# Nanobody Mutations against a Bacterial Zinc-Binding Protein

Target, a zinc-binding protein from Bacteria: MADNCCETGMTLLYTCSGASDVGELADRAVRKLWKKGYAQKTCLAGVGADISGFALSAQTADINITVDGCHMACARKCLERIGVTPVAVMLGDLGFAKGESPVTEEKAEGIAELVRERVAAHSSTPGSGA

Starting nanobody, numbered sequentially like the target: QVQLQESGGGLVQAGGSLRLSCAASGSVSSINVMGWYRQAPGKQRELVAHSNSNGKTIYADSVKGRFTISRDNAKNTVYLQMNSLKPEDTAVYYCNAGILERGAPIEQYWGQGTQVTVSS

A model of the two together, with the target as the first chain:
């Protein structure tokens, strides 16, 4: 509830590989959050490859955030496979359809803001562990 | 560079308790996570418990309810309280610390290990 000025947390961002327009949007949105200092972008491929440093990072982070471009939900599934339940954002749930979502910086910024809102809502939900 | 020093191992009867400690020295301001692994003879090293600096913890299923990890961030020290010890808990216990650099995987450091032996 109350924040301390010296308290820091481990908030990690993951995105899918971005082969489609929605994948690129997810990646750009995550990079905007990272550059603004909201959270640390990390390597989804490292989690998928079961590299111990990335797996331990995910398992011990306070909040893991996945942003997937399409229903395959690669980022979410990679974390779930190692027992981590992320705050998962899927662009299809936000109205972005694969092949019909031209990539613009305005859209990426809007997605970044929706991700921030989703995480804020998750953290205020009673019973959330982190 | 981070150096880890374990203490608190020893011989104990089944049902007993031990408390392990691990103090970190060196470049300790970067440490994000600290915890414990163990390795029994002929087995692979396995996770026992880990904690981040905000107190989020993970435990192996085999020790849940019996072991408790805690951290003193001011002393850069992690503790493992081991209760209701069983012979299958016999192993060398290794302290582990992780540093998360920006966007990089956690770099890991290991202690020399401390023997825990639980007699039946």
């Amino acid at each position: 509830m109350a924040d301390n000025c010296c308290e820091t947390g481990m908030t990690l961002l993951y995105t899918c590989s971005g082969a489609s327009d929605v994948g690129e949007l997810a990646d750009r949105a995550v990079r905007k959050l990272w550059k603004k200092g909201y959270a640390q972008k990390t390597c989804l491929a490292g989690v998928g490859a079961d590299i111990s440093g990335f797996a331990l990072s995910a398992q011990t982070a306070d909040i893991n955030i996945t942003v997937d471009g399409c229903h395959m939900a690669c980022a979410r599934k990679c974390l779930e496979r190692i027992g981590v339940t992320p705050v998962a954002v899927m662009l299809g749930d936000l109205g972005f359809a694969k092949g019909e979502s031209p990539v613009t910086e305005e859209k990426a910024e809007g997605i970044a803001e929706l991700v921030r809102e989703r995480v804020a809502a998750h953290s205020s939900t009673p019973g959330s562990g982190a | 560079q981070v150096q880890l020093q374990e203490s608190g191992g020893g011989l104990v009867q089944a049902g007993g308790s031990l408390r392990l400690s691990c103090a970190a020295s060196g470049s300790v301001s970067s440490i994000n996570v600290m915890g414990w692994y163990r390795q029994a003879p002929g087995k692979q090293r396995e996770l026992v418990a880990h904690s981040n600096s905000n107190g989020k913890t993970i435990y192996a299923d085999s020790v849940k309810g019996r072991f408790t990890i805690s951290r003193d961030n001011a002393k850069n020290t992690v503790y493992l309280q081991m209760n209701s010890l069983k012979p299958e808990d016999t192993a060398v216990y290794y302290c582990n610390a992780g540093i998360l650099e920006r966007g990089a995987p956690i770099e890991q450091y290991w202690g020399q290990g401390t023997q825990v032996t639980v007699s039946s």

Every structure and binding effect described here is computed, not measured in a laboratory.

## Leu100 to Tyr

Q: Leu100 sits in the binder's CDR3. What happens when it becomes Tyr?

A: The mutation is predicted to be harmful, so the starting design remains the incumbent. Leu100 makes only slight contact with target Met10, Leu12 and Ser57, and Tyr100 cannot be placed with confidence. Perhaps the larger, more polar side chain fits poorly beside Met10 and Leu12.

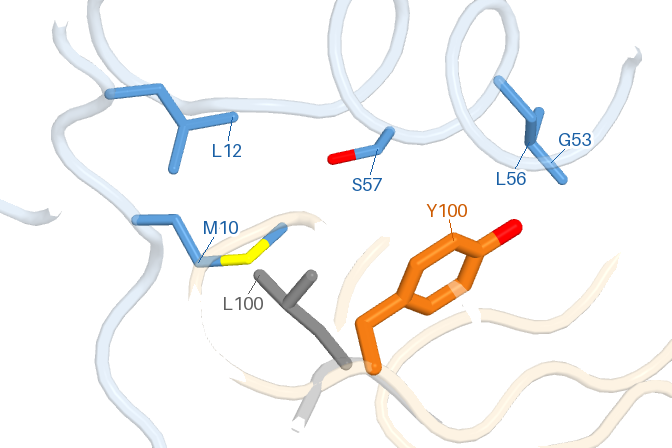
Leu100 to Tyr, with target residues Met10, Leu12, Gly53, Leu56 and Ser57; the old side chain is gray, the new one orange and the target blue. Dashes in these pictures mark polar contacts in a single prediction; only those that persist from model to model count as bonds in the text.

## His50 to Leu, Gly103 to Ala

Q: One candidate changes His50 in CDR2 to Leu and Gly103 in CDR3 to Ala. How does the pair fare?

A: Together they are predicted to be harmless, with no real change in binding, and the incumbent stays. His50 packs against target Leu56 and Thr60, while Leu50 only grazes them. Residue 103 touches the target lightly either way. Binder Lys56 gains a side-chain hydrogen bond to the backbone of Gln59, which may offset the weaker packing.

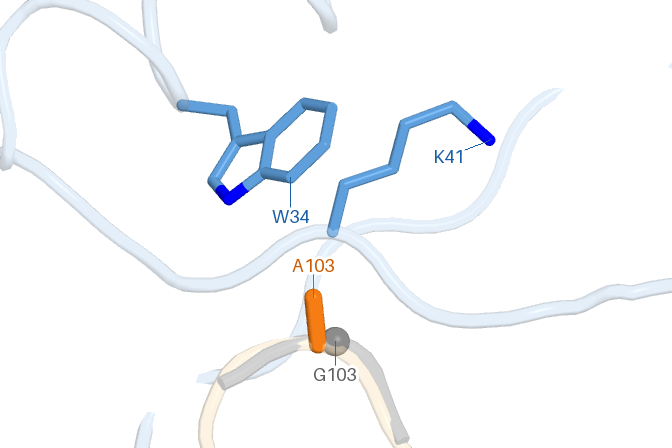
Gly103 to Ala, with target residues Trp34 and Lys41.

## Arg102 to Ser

Q: Arg102, in CDR3, becomes Ser. Does losing a long, charged side chain matter?

A: The mutation is predicted to be harmless, and the incumbent is kept. Arg102 only brushes target Gln40. Ser102 packs against Trp34 and hydrogen-bonds to it and to the backbone of Lys41, while Gly103 gains a backbone-to-backbone bond with Lys41. The contacts don't explain why these additions bring no predicted gain.

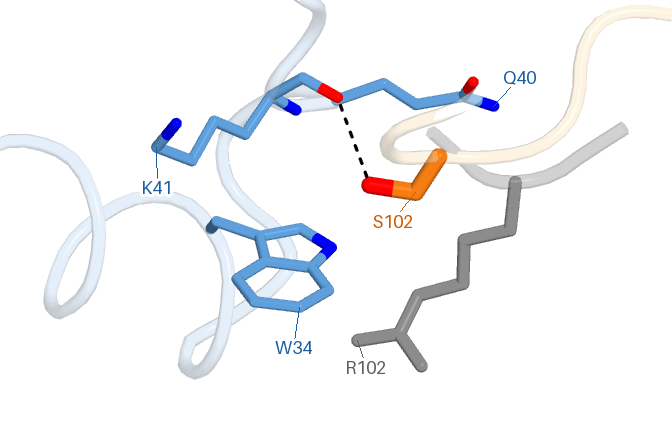
Arg102 to Ser, with target residues Trp34, Gln40 and Lys41.

## Leu100 to His, Ala104 to Gly, Pro105 to Phe, Ile106 to Met

Q: Four CDR3 mutations arrive together: Leu100 to His, Ala104 to Gly, Pro105 to Phe and Ile106 to Met. What is their joint effect?

A: This candidate is predicted to bind better and becomes the incumbent. His100 packs on target Met10 and Ser57. The backbone of Gly104, where Ala104 had no steady contact, bonds to Ser57, and that of Gly103 bonds to Thr42. Phe105 keeps Pro105's contacts with Gly53 and Phe54. Met106 keeps Leu56 and Ser57 and adds Gly53, including a backbone-to-backbone bond. Phe105's larger hydrophobic surface may suit Phe54, but no single mutation can be credited.

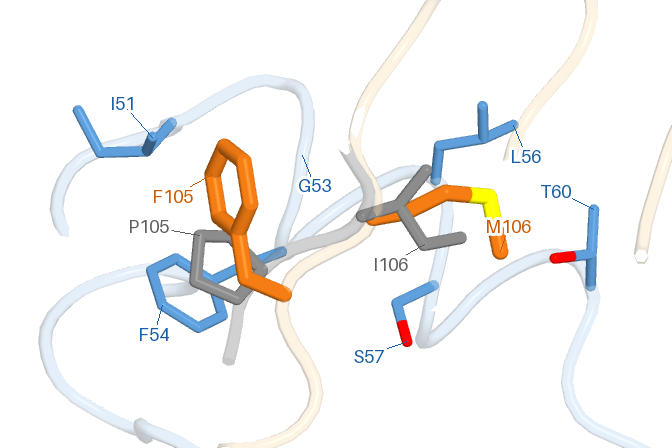
Ile106 to Met and Pro105 to Phe, with target residues Ile51, Gly53, Phe54, Leu56, Ser57 and Thr60.

## Val28 to Thr, Gly103 to Tyr

Q: Next, Val28 in CDR1 becomes Thr, and Gly103 in CDR3 becomes Tyr. Better or worse than the incumbent?

A: Better, according to the prediction, and both mutations are carried forward. Residue 28 has no steady target contact before or after. Tyr103 keeps the backbone hydrogen bond to target Thr42 and adds packing on Trp34, while His100 loses its contact with Ser57. The new aromatic contact is a likely reason for the gain, though the pair was not separated.

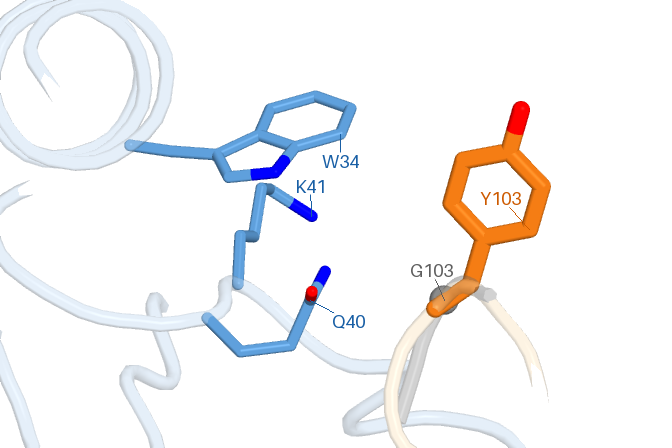
Gly103 to Tyr, with target residues Trp34, Gln40 and Lys41.

## Val33 to Ala

Q: Val33, in CDR1, is trimmed to Ala. What does the smaller side chain do?

A: It is predicted to be helpful, and Ala33 joins the incumbent. Both Val33 and Ala33 pack on target Thr60, but with Ala33 in place, binder Asn52 packs there too. The smaller residue may simply leave more room for Asn52.

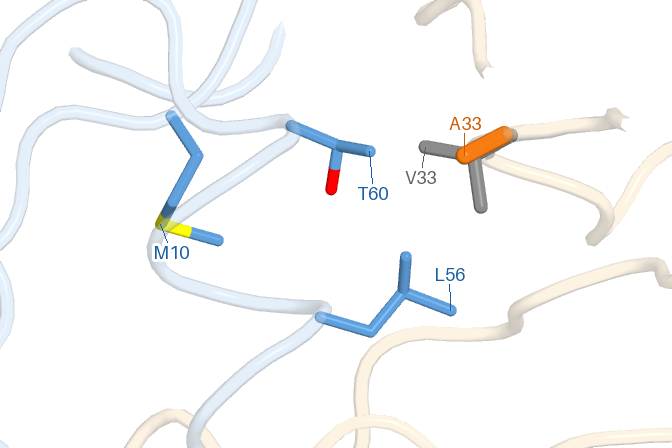
Val33 to Ala, with target residues Met10, Leu56 and Thr60.

## Tyr103 to Leu, Gly104 to Met

Q: Two CDR3 neighbours change, Tyr103 to Leu and Gly104 to Met. Can added hydrophobic bulk help?

A: This candidate is predicted to bind far worse, and the incumbent stands. Leu103 keeps the backbone bond to target Thr42 but loses Trp34. Met104 keeps the backbone bond to Ser57 and newly packs on Met10, Leu12, Gln40 and Thr42. Losing the aromatic ring beside Trp34 may outweigh those extra contacts.

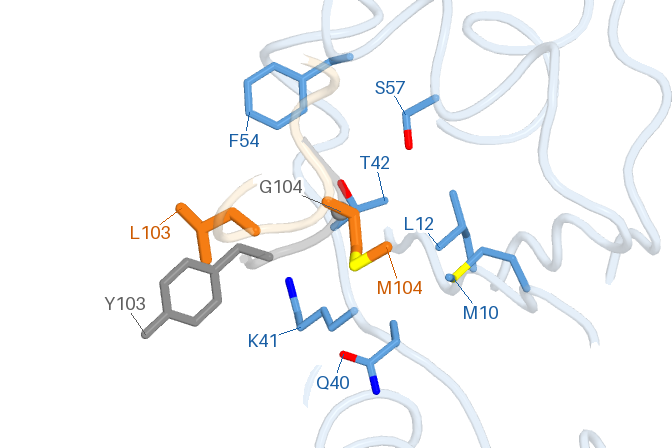
Gly104 to Met and Tyr103 to Leu, with target residues Met10, Leu12, Gln40, Lys41, Thr42, Phe54 and Ser57.

## Gly104 to Asp, Met106 to Ser

Q: In CDR3, Gly104 becomes Asp and Met106 becomes Ser. How does more polarity fare?

A: The pair is predicted to be very harmful, and the incumbent is retained. Asp104 has no steady contact, so Gly104's backbone bond to target Ser57 is gone. Ser106 touches Gly53 and Phe54 but loses Leu56, Ser57 and the backbone bond to Gly53. The binder shifts, moving Phe105 from Gly53 and Phe54 to Leu12 and Gln40. Small, polar Ser probably replaces Met's hydrophobic packing poorly.

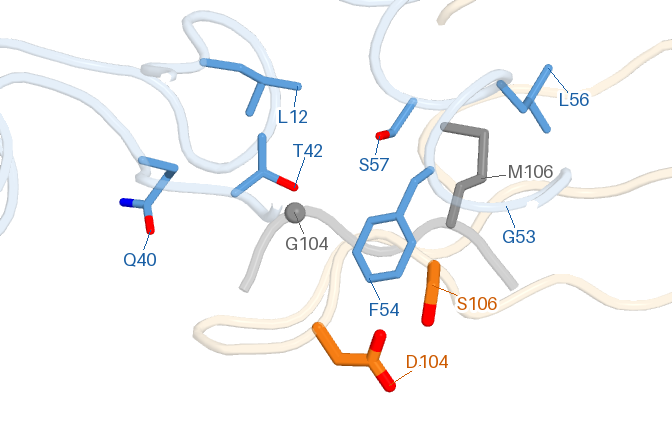
Met106 to Ser and Gly104 to Asp, with target residues Leu12, Gln40, Thr42, Gly53, Phe54, Leu56 and Ser57.

## Asn54 to Tyr, Lys56 to Asn

Q: CDR2 now takes two mutations, Asn54 to Tyr and Lys56 to Asn. Do they improve the incumbent?

A: No: they are predicted to bind worse, and neither is kept. Asn54's side chain hydrogen-bonds to target Asp62 and to the backbone of Thr8, whereas Tyr54 only packs on Thr8 and Gly9. Asn56 keeps Lys56's bond to the backbone of Ala61 but loses the one to Asp62. The lost polar contacts probably matter more than the ring's packing.

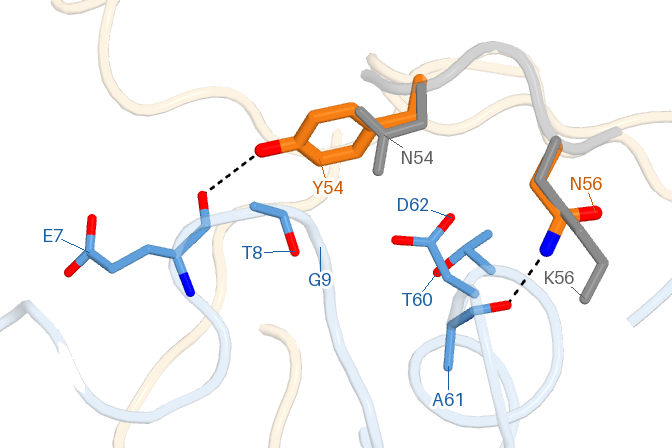
Asn54 to Tyr and Lys56 to Asn, with target residues Glu7, Thr8, Gly9, Thr60, Ala61 and Asp62.

## Ser53 to Arg, His100 to Leu, Phe105 to Pro, Met106 to Ile

Q: Ser53 in CDR2 becomes Arg, while in CDR3 His100 becomes Leu, Phe105 becomes Pro and Met106 becomes Ile. What follows?

A: Binding is predicted to be far worse, so the incumbent holds. Arg53, like Ser53, has no steady contact. Leu100 packs on target Met10, Leu12 and Gln40, and Pro105 and Ile106 keep their predecessors' contacts. Yet the binder shifts, and the backbone bonds from Tyr103 to Thr42 and Gly104 to Ser57 disappear. Those losses may explain the drop, but not which mutation causes it.

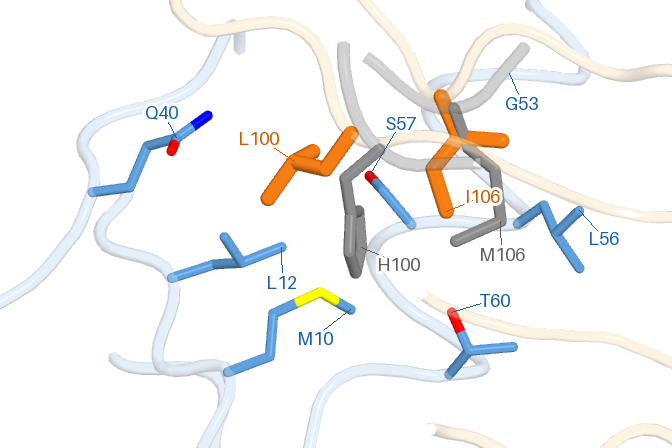
Met106 to Ile and His100 to Leu, with target residues Met10, Leu12, Gln40, Gly53, Leu56, Ser57 and Thr60.

## His50 to Tyr, Ile58 to Leu, Gly104 to Glu, Met106 to Asp

Q: This candidate combines His50 to Tyr and Ile58 to Leu in CDR2 with Gly104 to Glu and Met106 to Asp in CDR3. How does it compare?

A: It is predicted to be far worse than the incumbent, which remains. Tyr50 still packs on target Leu56 and Thr60, but Leu58 makes only slight contact. Glu104 loses the backbone bond to Ser57, and Asp106 swaps Met106's contacts for Phe54 alone. The binder also shifts. A charged Asp is probably a poor substitute for Met beside Leu56.

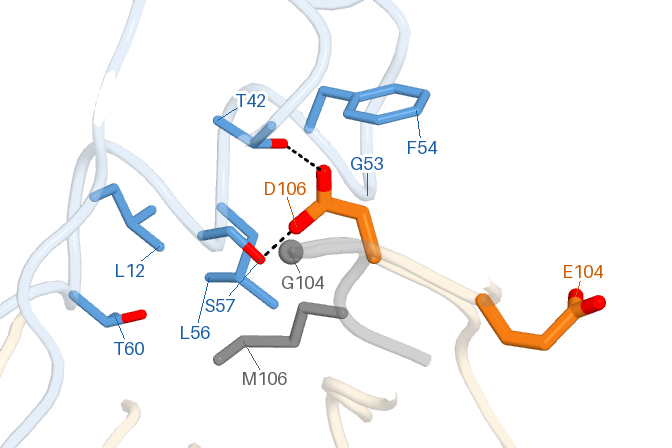
Met106 to Asp and Gly104 to Glu, with target residues Leu12, Thr42, Gly53, Phe54, Leu56, Ser57 and Thr60.

## Asn54 to Gly, Ile58 to Leu, Tyr103 to Leu, Gly104 to Arg

Q: Asn54 to Gly and Ile58 to Leu in CDR2 join Tyr103 to Leu and Gly104 to Arg in CDR3. Is the set tolerated?

A: Not according to the prediction, which makes it strongly harmful; the incumbent stays. Gly54 has no side chain to replace Asn54's bonds to target Asp62 and the Thr8 backbone. Leu58 still packs on Gln59. Leu103 gives up Trp34 and Thr42 for Gln40, while Arg104 keeps the backbone bond to Ser57 and packs on Thr42. Lost polar and aromatic contacts probably both contribute.

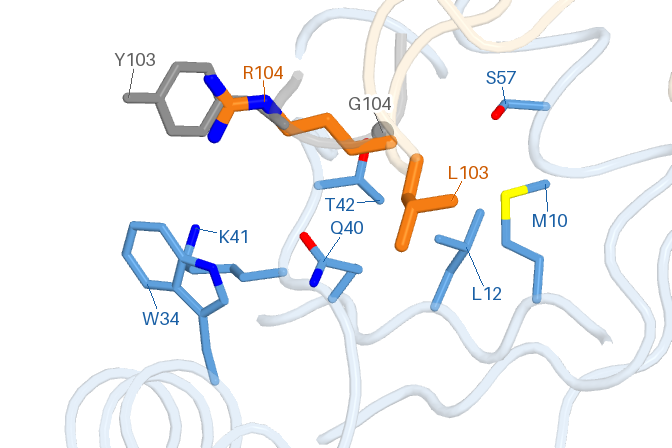
Gly104 to Arg and Tyr103 to Leu, with target residues Met10, Leu12, Trp34, Gln40, Lys41, Thr42 and Ser57.

## Asn52 to Trp, Phe105 to Leu

Q: Asn52 in CDR2 becomes Trp, and Phe105 in CDR3 becomes Leu. Does a large ring at 52 pay off?

A: The pair is predicted to bind far worse, and the incumbent is unchanged. Trp52 packs on target Leu56, Gln59 and Thr60 and bonds to Thr60, but Asn52's hydrogen bond to Asp62 is lost. So is Asn54's. Leu105 keeps Gly53 and Phe54, while Ala33 and His50 lose Thr60. Trp's bulk may disturb the neighbouring contacts.

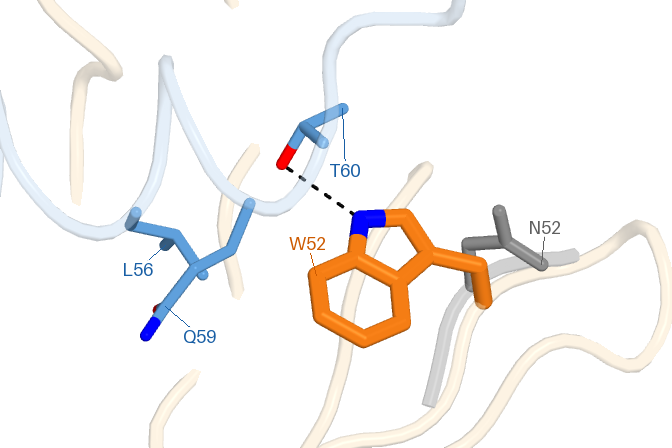
Asn52 to Trp, with the old binder laid onto the new pose and target residues Leu56, Gln59 and Thr60.

## His100 to Ile, Tyr103 to Leu

Q: Two CDR3 residues turn aliphatic, His100 to Ile and Tyr103 to Leu. What is the effect?

A: The candidate is predicted to be worse than the incumbent, which is kept. Ile100 holds on to target Met10 and adds Ser57. Leu103 keeps the backbone bond to Thr42 but not the packing on Trp34. That missing aromatic contact is the likelier cause.

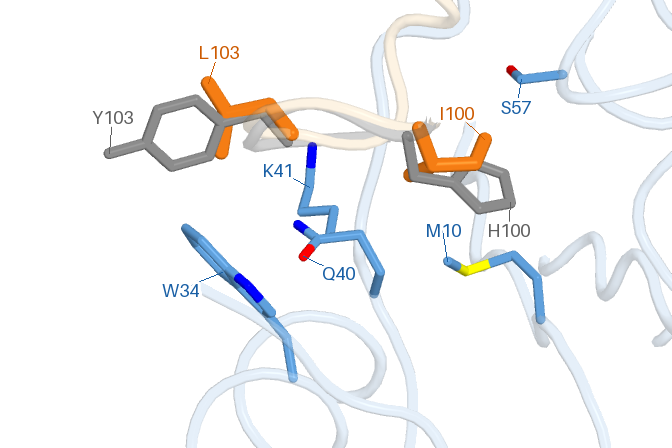
Tyr103 to Leu and His100 to Ile, with target residues Met10, Trp34, Gln40, Lys41 and Ser57.

## Asn52 to Tyr, Tyr103 to Trp, Gly104 to Tyr, Phe105 to Tyr

Q: Four rings go in: Asn52 to Tyr in CDR2, then Tyr103 to Trp, Gly104 to Tyr and Phe105 to Tyr in CDR3. Can the site take them?

A: They are predicted to be very harmful together, and the incumbent survives. None of the four new residues can be placed with confidence, so their contacts cannot explain the result. Crowding is one possibility.

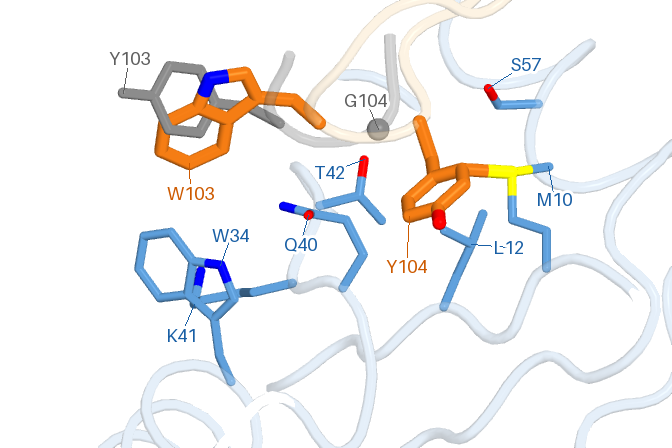
Gly104 to Tyr and Tyr103 to Trp, with target residues Met10, Leu12, Trp34, Gln40, Lys41, Thr42 and Ser57.

## Asn52 to Tyr, Phe105 to Tyr

Q: Here only Asn52 to Tyr, in CDR2, and Phe105 to Tyr, in CDR3, are made. How do they fare?

A: Binding is again predicted to be far worse, leaving the incumbent in place. Tyr52 packs on target Thr60 but loses Asn52's bonds to Asp62 and the Thr60 backbone. Tyr105 still packs on Gly53 and Phe54. The binder shifts, and His50 loses Leu56 and Thr60. The missing polar bonds at 52 are a plausible cause.

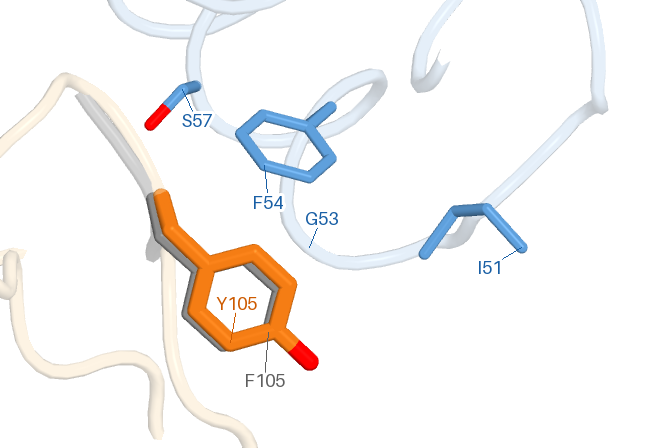
Phe105 to Tyr, with target residues Ile51, Gly53, Phe54 and Ser57.

## Asn54 to Phe, Ile58 to Leu, Tyr103 to Thr, Phe105 to Val

Q: CDR2 takes Asn54 to Phe and Ile58 to Leu; CDR3 takes Tyr103 to Thr and Phe105 to Val. Better or worse?

A: Far worse, by prediction, so nothing is carried forward. Phe54 packs on target Thr8 and Gly9 but cannot replace Asn54's side-chain hydrogen bonds. Leu58 keeps Gln59, and Val105 keeps Gly53 and Phe54. Thr103 makes only slight contacts and loses Trp34, perhaps because it is small and has no ring.

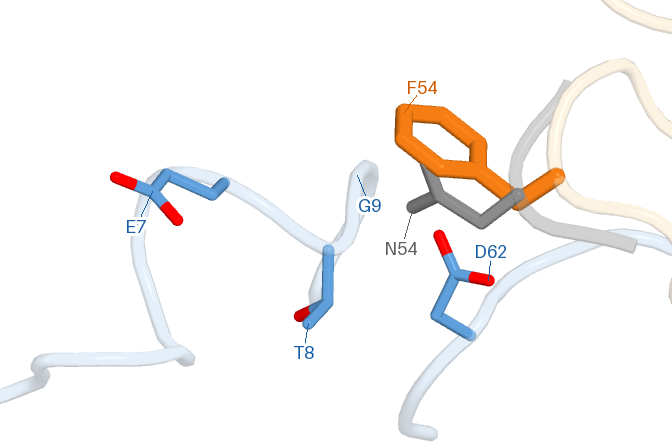
Asn54 to Phe, with target residues Glu7, Thr8, Gly9 and Asp62.

## Tyr103 to Gly, Phe105 to Asp

Q: In CDR3, Tyr103 becomes Gly and Phe105 becomes Asp. What do these changes do?

A: They are predicted to be strongly harmful, and the incumbent stays. Gly103 loses the packing on target Trp34 and the backbone bond to Thr42, keeping only slight contacts. Asp105 still touches Gly53 and Phe54, but a charged side chain is probably a poor match for Phe54.

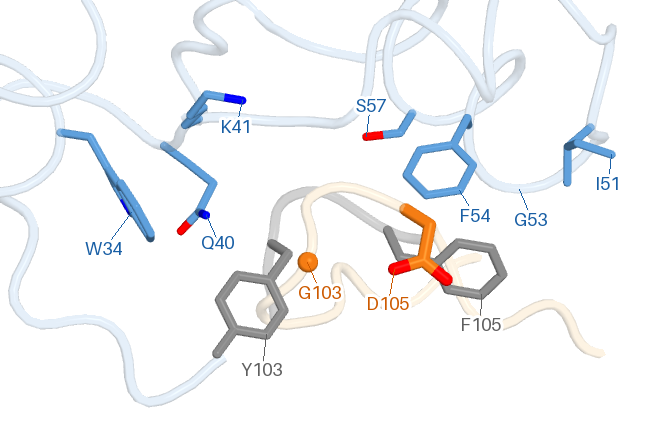
Tyr103 to Gly and Phe105 to Asp, with target residues Trp34, Gln40, Lys41, Ile51, Gly53, Phe54 and Ser57.

## The Overall Best Design

The best design is the incumbent completed by Val33 to Ala. It also carries Val28 to Thr, Leu100 to His, Gly103 to Tyr, Ala104 to Gly, Pro105 to Phe and Ile106 to Met, and is predicted to bind far better than the start.

Final nanobody: QVQLQESGGGLVQAGGSLRLSCAASGSTSSINAMGWYRQAPGKQRELVAHSNSNGKTIYADSVKGRFTISRDNAKNTVYLQMNSLKPEDTAVYYCNAGIHERYGFMEQYWGQGTQVTVSS

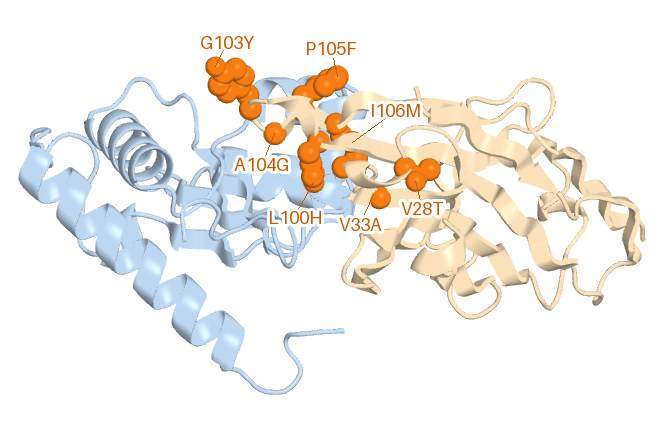
The whole final complex, with the target pale blue, the binder pale orange and the side chains that differ from the start shown as orange spheres.

## What This Target Wants from a Binder

The predictions favor a CDR3 with Tyr at 103 to pack on target Trp34, Gly at 104, Phe at 105 against Gly53 and Phe54, and Met at 106 against Gly53, Leu56 and Ser57. Every replacement tried at these positions in the later incumbents falls in a losing combination, so the pattern is consistent but the individual effects are unproven. At 104, larger or charged residues are best avoided, even when they add contacts. At 106, so are small polar or charged ones.

In CDR2, they favor compact, polar Asn at 52 and 54, whose side chains bond to Asp62 and nearby backbone. Aromatic replacements there gain packing but lose polar bonds, always in candidates predicted to be worse. Lys56 adds further backbone bonds, though its replacement was tested only alongside a change at 54.

Small Ala at 33 has the clearest support, because it was tested alone. At 100, Tyr alone is predicted to be harmful in the starting design; His belongs to the best design, but its own share is unknown. The wider lesson is that more contact is not automatically better: the predictions favor keeping the aromatic, polar and backbone contacts together.